The target was a bacterial DNA-binding transcriptional regulator of the MarR family.

Target sequence: MHLVRQLMTGERPAEGLPTFAQHSVLSYIERNPGCRATEISEAFGVHRSTVSRQLRGCVDAGWVQAEPGPIRSGHPLSLTGAGRDVLGDADRRRRDEVGERVRDWSDADIADLARMLHRFRTSTADHDTDQSIGADPRA

Starting binder: MSALEKLDKALDEAYQEFVKRNGSLDENSEEDLKAFAKSVAAAGGNEEAYETILEVLKAYFSSFL

Every structure and every shift in binding described here was predicted by computer, and none was checked by experiment.

The first round tried N46V in a binder loop, where the asparagine only grazed the target's M116. The swap was predicted to leave binding about the same. Valine sat more fully against M116, but that extra nonpolar contact apparently counted for little, and the starting design remained the incumbent.

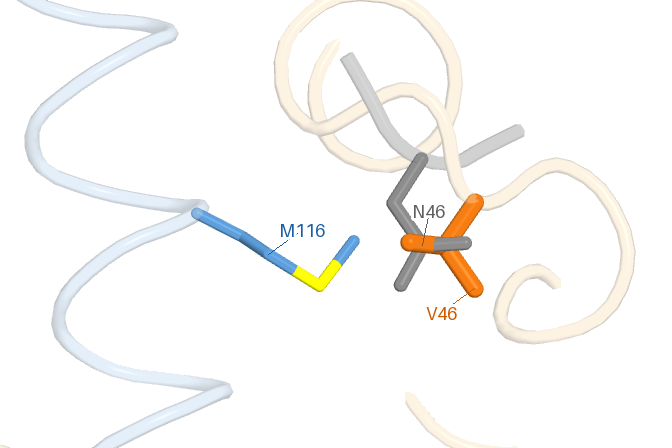
N46V beside the target's M116, with the old side chain in gray, the new one in orange and the target residue in blue. Each close-up shows one of several predicted models, with close polar atoms joined by dashes; the text goes by what most predictions agree on, which may be fewer bonds.

Round two made L11K in the binder's first helix, where leucine lay against the target's V98 and L117. By the model, this variant was far less likely to bind. It could not be placed reliably on the target, so its contacts were unknown. Burying a charge between nonpolar side chains was the probable cost.

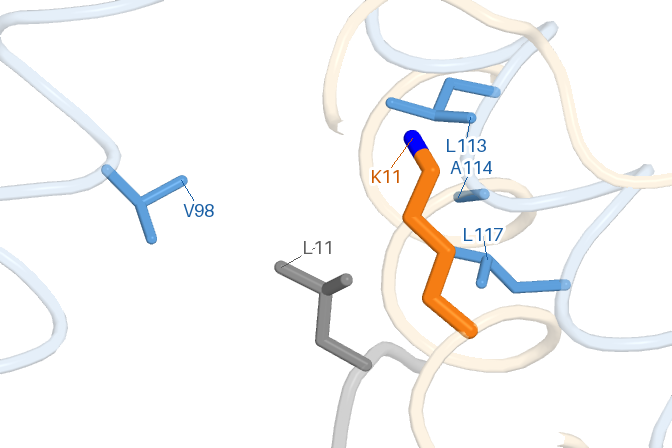
L11K laid onto the earlier design's pose, among the target's V98, L113, A114 and L117.

In the binder's third helix, A49F enlarged an alanine that touched the target's M116. The variant ran about level with the incumbent in silico. The ring met the same methionine and found no further partner, suggesting that bulk was tolerated here without being useful.

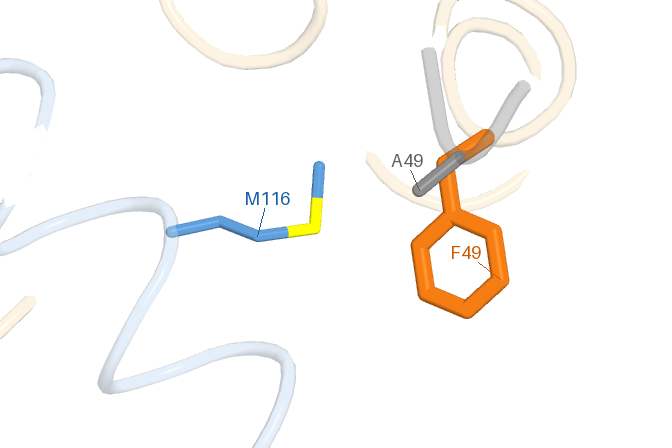
A49F next to the target's M116.

Farther along that helix, S63K replaced a serine resting on the target's R93, R94 and E97. Predicted binding hardly moved. Lysine only brushed the target's L17, R93 and E97, while binder A59 picked up target E97 and V98. Any attraction to the glutamate may have been offset by the neighboring arginines.

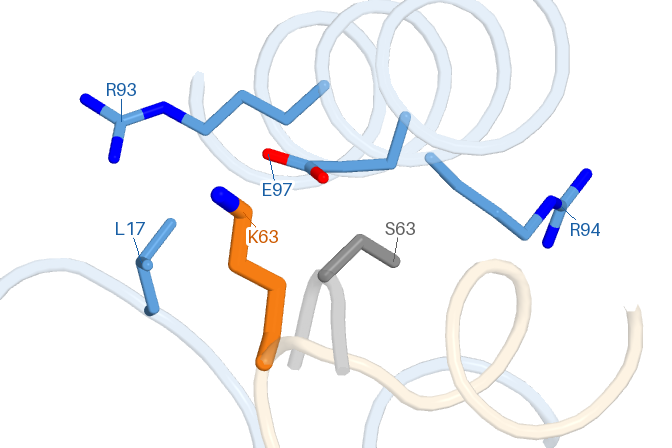
S63K with the target's L17, R93, R94 and E97.

Round five, E13W, changed a first-helix glutamate that lay along the target's R121 and formed a salt bridge with it. The model found the variant about as likely to bind as the incumbent. Tryptophan kept the contact without the charge pairing, so the bridge seemed dispensable.

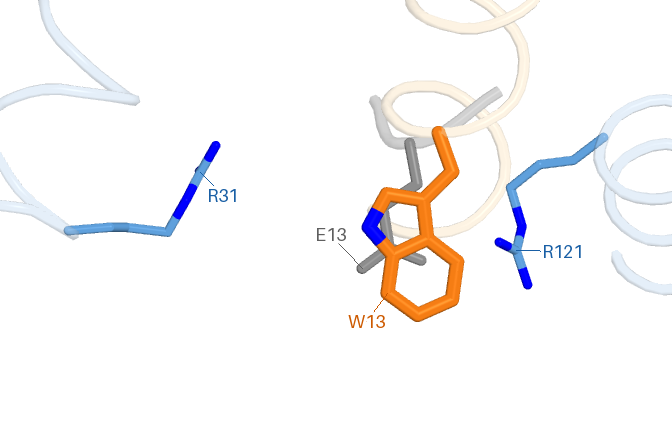
E13W with the target's R31 and R121.

Near the binder's C-terminus, F64R removed a ring that leaned on the target's F20 and H23. In silico, it made little difference. Arginine found no lasting partner, although binder A59 gained contact with target E97. The ring was probably not an essential anchor.

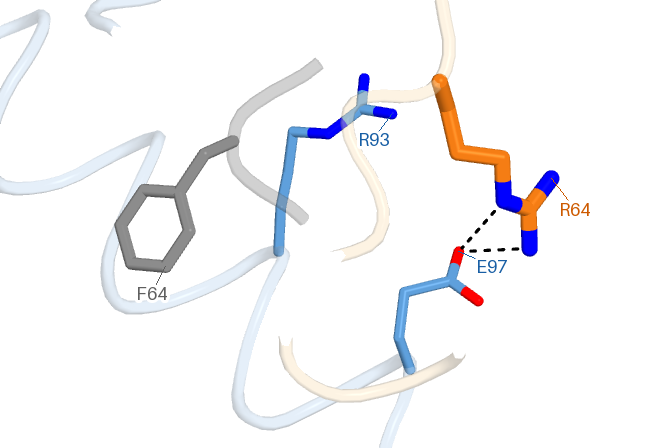
F64R, with the old binder laid onto the new pose, near the target's R93 and E97.

Next came R21T in the first helix. The arginine had touched the target's F120 and T124 and donated a hydrogen bond to the F120 backbone. Binding was predicted to stay much the same. Threonine kept only T124, and the pose shifted: binder L25 reached target F44, while binder E17 met target T124 and approached the like-charged D128. These gains and losses may have canceled.

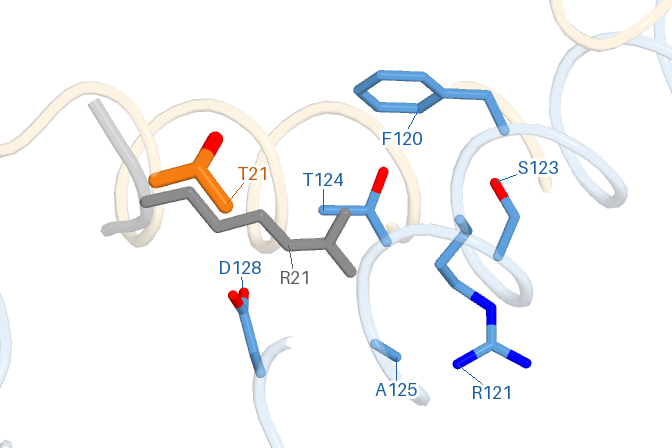
R21T among the target's F120, R121, S123, T124 and D128.

Round eight, Y60F, took the hydroxyl off a third-helix tyrosine nestled against the target's F20, R94 and V98. The swap was predicted to improve binding, and the variant became the incumbent. Phenylalanine kept the same neighbors. A hydroxyl is costly to remove from water unless it finds a hydrogen-bond partner, so this site probably suited a purely nonpolar ring.

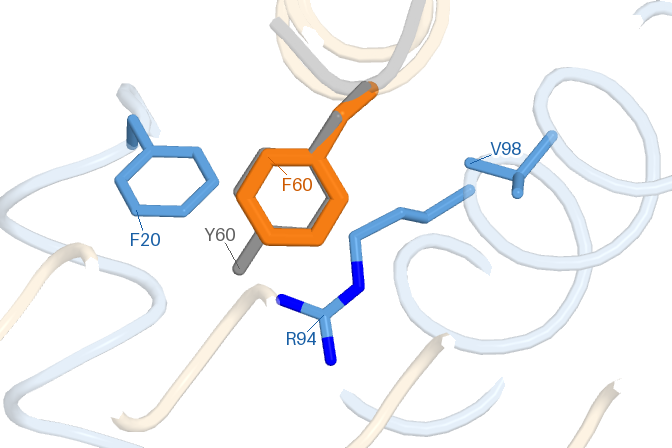
Y60F against the target's F20, R94 and V98.

On that background, L4F altered a leucine near the start of the first helix that contacted the target's R95, V98 and G99. The variant underperformed in silico. Phenylalanine retained those partners and added target V102, so lost contact was not the explanation. A rigid aromatic ring may have fitted this stretch of target helix less comfortably than leucine.

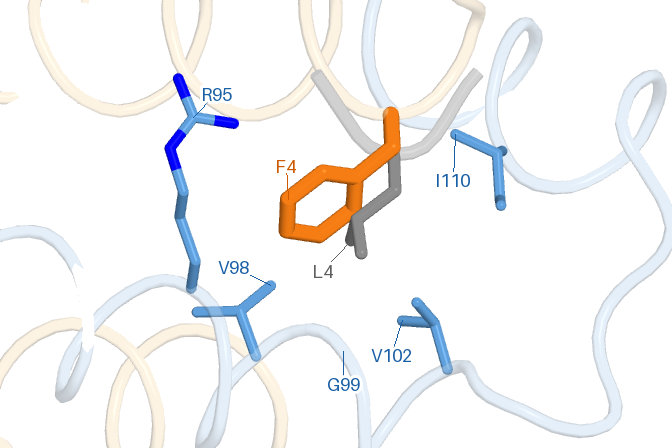
L4F with the target's R95, V98, G99, V102 and I110.

Round ten tried A14F, where a small first-helix side chain sat against the target's L117 and F120. This was predicted to impair binding. The ring kept both partners, and binder Y15 gained hydrogen bonds to target H23 and the S24 backbone. However, binder L4 lost target V98 and G99, and binder E17 lost F120. The added bulk seemed to lever the helix out of its seat.

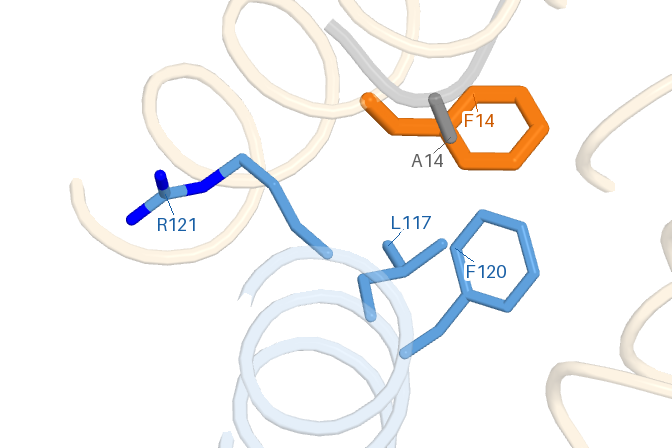
A14F beside the target's L117, F120 and R121.

Q16H, also in the first helix, replaced a glutamine that hydrogen-bonded to the target's S24 and touched its F44. The variant outperformed the incumbent in silico, so H16 was carried forward alongside F60. Histidine stayed on F44 without the hydrogen bond. Contact between the two rings may have been worth more than a polar bond for which water could compete.

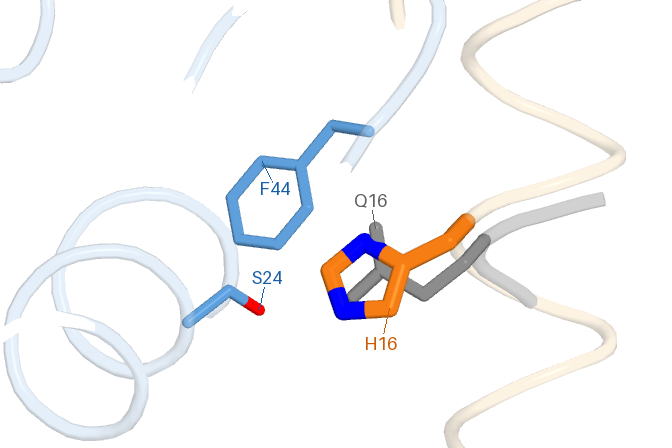
Q16H with the target's S24 and F44.

Round twelve returned to the third helix with S63F, where the serine now touched only the target's R93. By the model, the chance of binding was essentially unchanged. Phenylalanine spread across target L17, A90 and R93. Together with the lysine result, this suggested a permissive position at the edge of the interface.

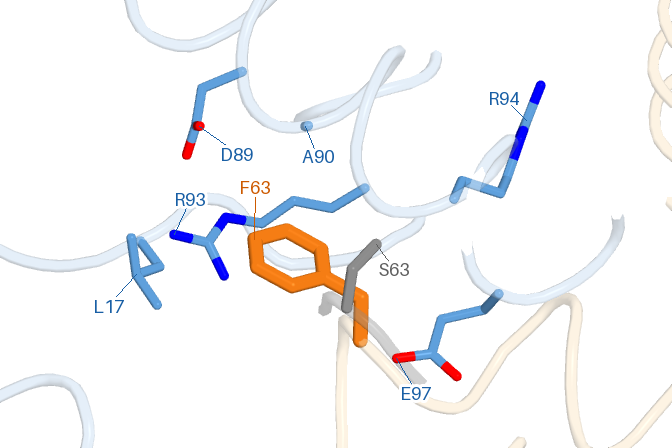
S63F near the target's L17, A90, R93, R94 and E97.

D8L exchanged a first-helix aspartate, salt-bridged to the target's R94, for a nonpolar side chain. The model judged the variant less likely to bind. Leucine settled on target R95 and V98, binder A59 also reached V98, and binder L4 lost R95. The new contacts apparently could not replace a negative charge beside these arginines.

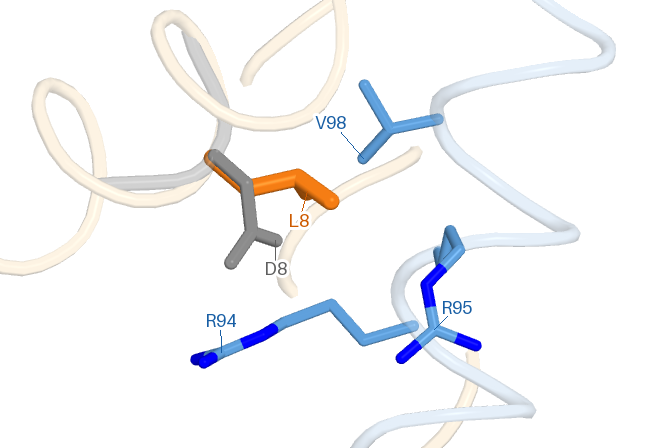
D8L with the target's R94, R95 and V98.

In round fourteen, F64Y added a hydroxyl to the binder ring that now lay among the target's T19, F20, H23, A90 and R94. The result was a near tie in silico. Tyrosine hydrogen-bonded to H23 and R94 and let go of A90. The new bonds perhaps only repaid the cost of stripping water from the hydroxyl.

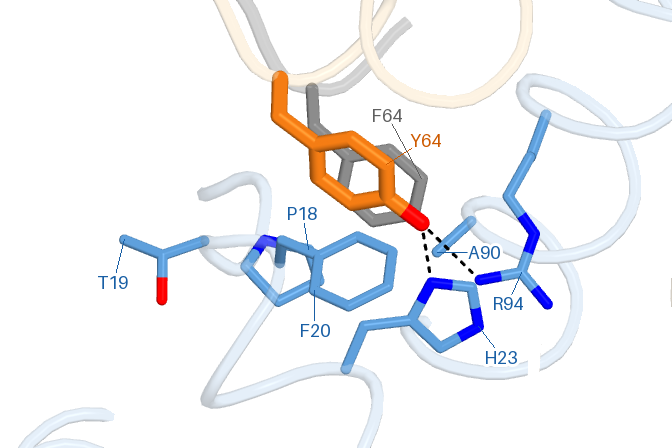
F64Y among the target's T19, F20, H23, A90 and R94.

In the binder's second helix, V40Y replaced a valine tucked against the target's M116, L117 and F120. The prediction was impaired binding. Tyrosine held L117 and F120 but not M116. Although binder H16 gained a hydrogen bond to target S24, binder A14 came away from L117 and F120, and binder E17 from F120. The large ring probably crowded the first helix off this shared patch.

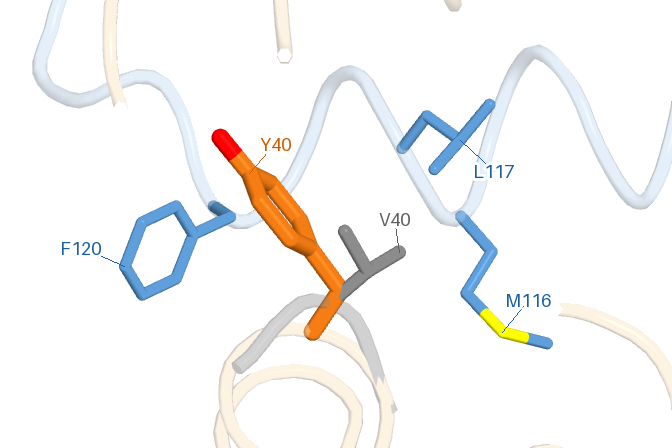
V40Y against the target's M116, L117 and F120.

Round sixteen made F61L at a third-helix ring that met the target's F20. Binding became less likely, by the model. Leucine still touched F20, and binder H16 gained a hydrogen bond to target S24, so the contacts alone did not explain the drop. A broad aromatic face may have matched F20 better than a branched chain.

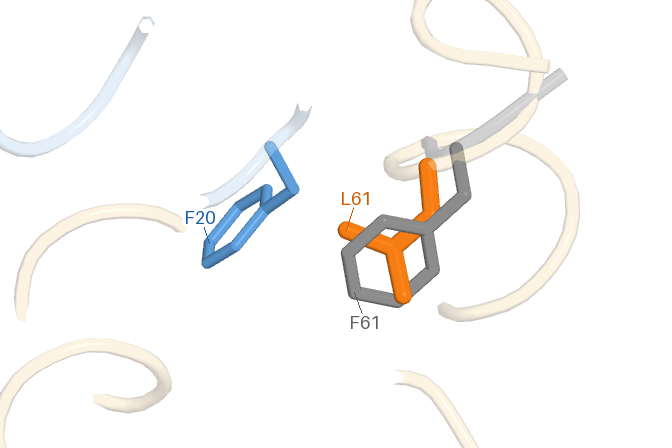
F61L beside the target's F20.

E13D shortened the first-helix glutamate that was salt-bridged to the target's R121. No appreciable change in binding was predicted. Aspartate remained against R121 but did not form the bridge. As with tryptophan, losing that pairing seemed to cost little.

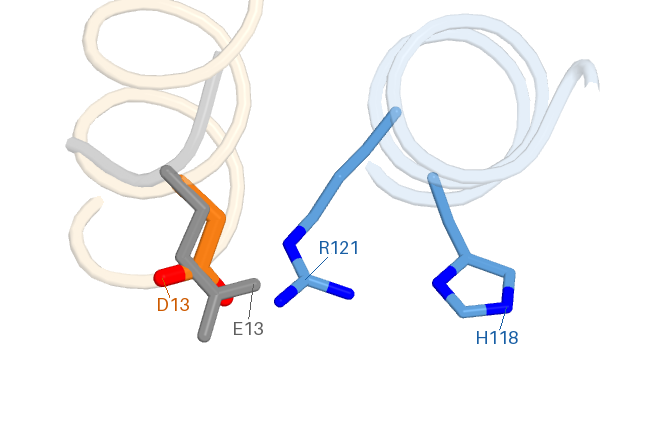
E13D with the target's H118 and R121.

Round eighteen, F60Y, restored the hydroxyl to the binder ring lying against the target's F20, R94 and V98, this time with binder H16 present. It underperformed by a wide margin in silico. Tyrosine had the same neighbors, but the salt bridge from binder D12 to target R94 disappeared. This agreed with round eight and suggested that the hydroxyl might also disturb the arginine's position.

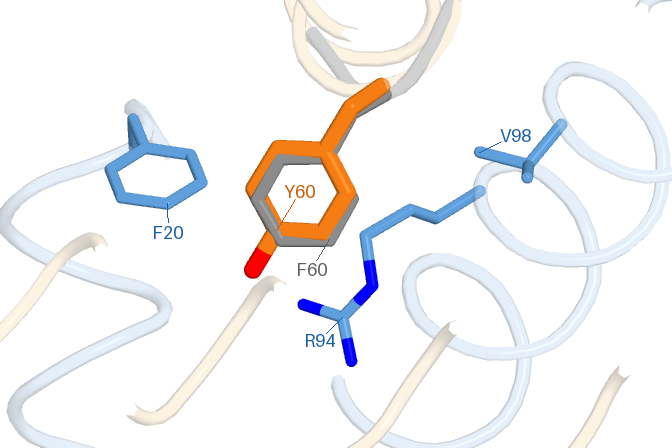
F60Y against the target's F20, R94 and V98.

L4W put tryptophan in place of the first-helix leucine that rested on the target's R95, V98 and G99. The swap was predicted to impair binding severely. Tryptophan contacted target R94, R95 and V98, while binder L11 lost V98. Binder D12 traded its R94 bridge for a hydrogen bond to target S24, and binder S63 gained target R94 and E97. As with phenylalanine, the ring was probably too bulky, here enough to rearrange neighboring contacts.

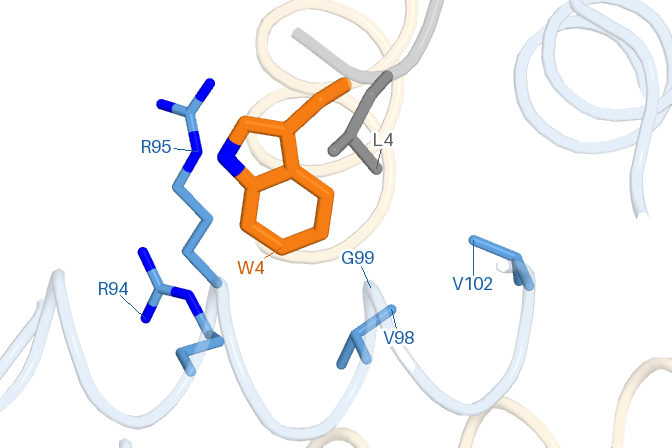
L4W with the target's R94, R95, V98, G99 and V102.

The best design overall carried Q16H/Y60F and, by the model, was far more likely to bind than the starting binder. Its interface was predicted with confidence.

Final binder: MSALEKLDKALDEAYHEFVKRNGSLDENSEEDLKAFAKSVAAAGGNEEAYETILEVLKAFFSSFL

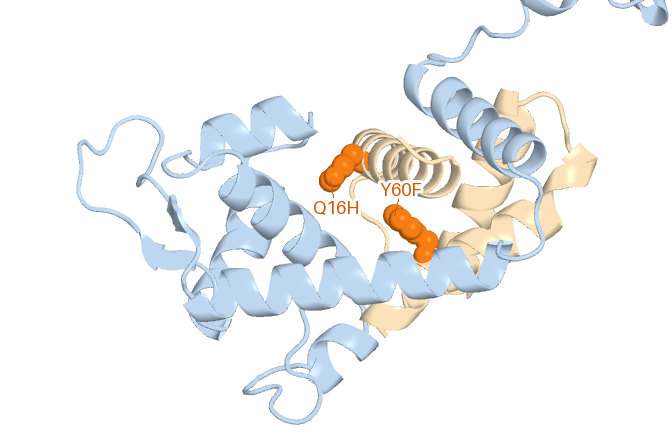
The whole final complex, with the target in pale blue, the binder in pale orange and the Q16H/Y60F side chains as orange spheres.

The predictions favored a binder with closely fitted nonpolar side chains over the target's V98, L113, M116, L117 and F120. On the binder, that meant leucine at 4 and 11, alanine at 14 and valine at 40. Around the target's F20, they favored phenylalanine at binder positions 60 and 61, and against the target's F44, histidine at 16. The target's R94 appeared to want acidic partners, namely binder D8 and probably D12, although the latter was never swapped.

The changes to avoid in the binder were large rings at 4, 14 or 40, a positive charge at 11, loss of the acid at 8, a hydroxyl on the ring at 60 and loss of the ring at 61. Binder positions 13, 21, 46, 49, 63 and 64 tolerated the swaps tried, and extra contacts there brought no predicted gain.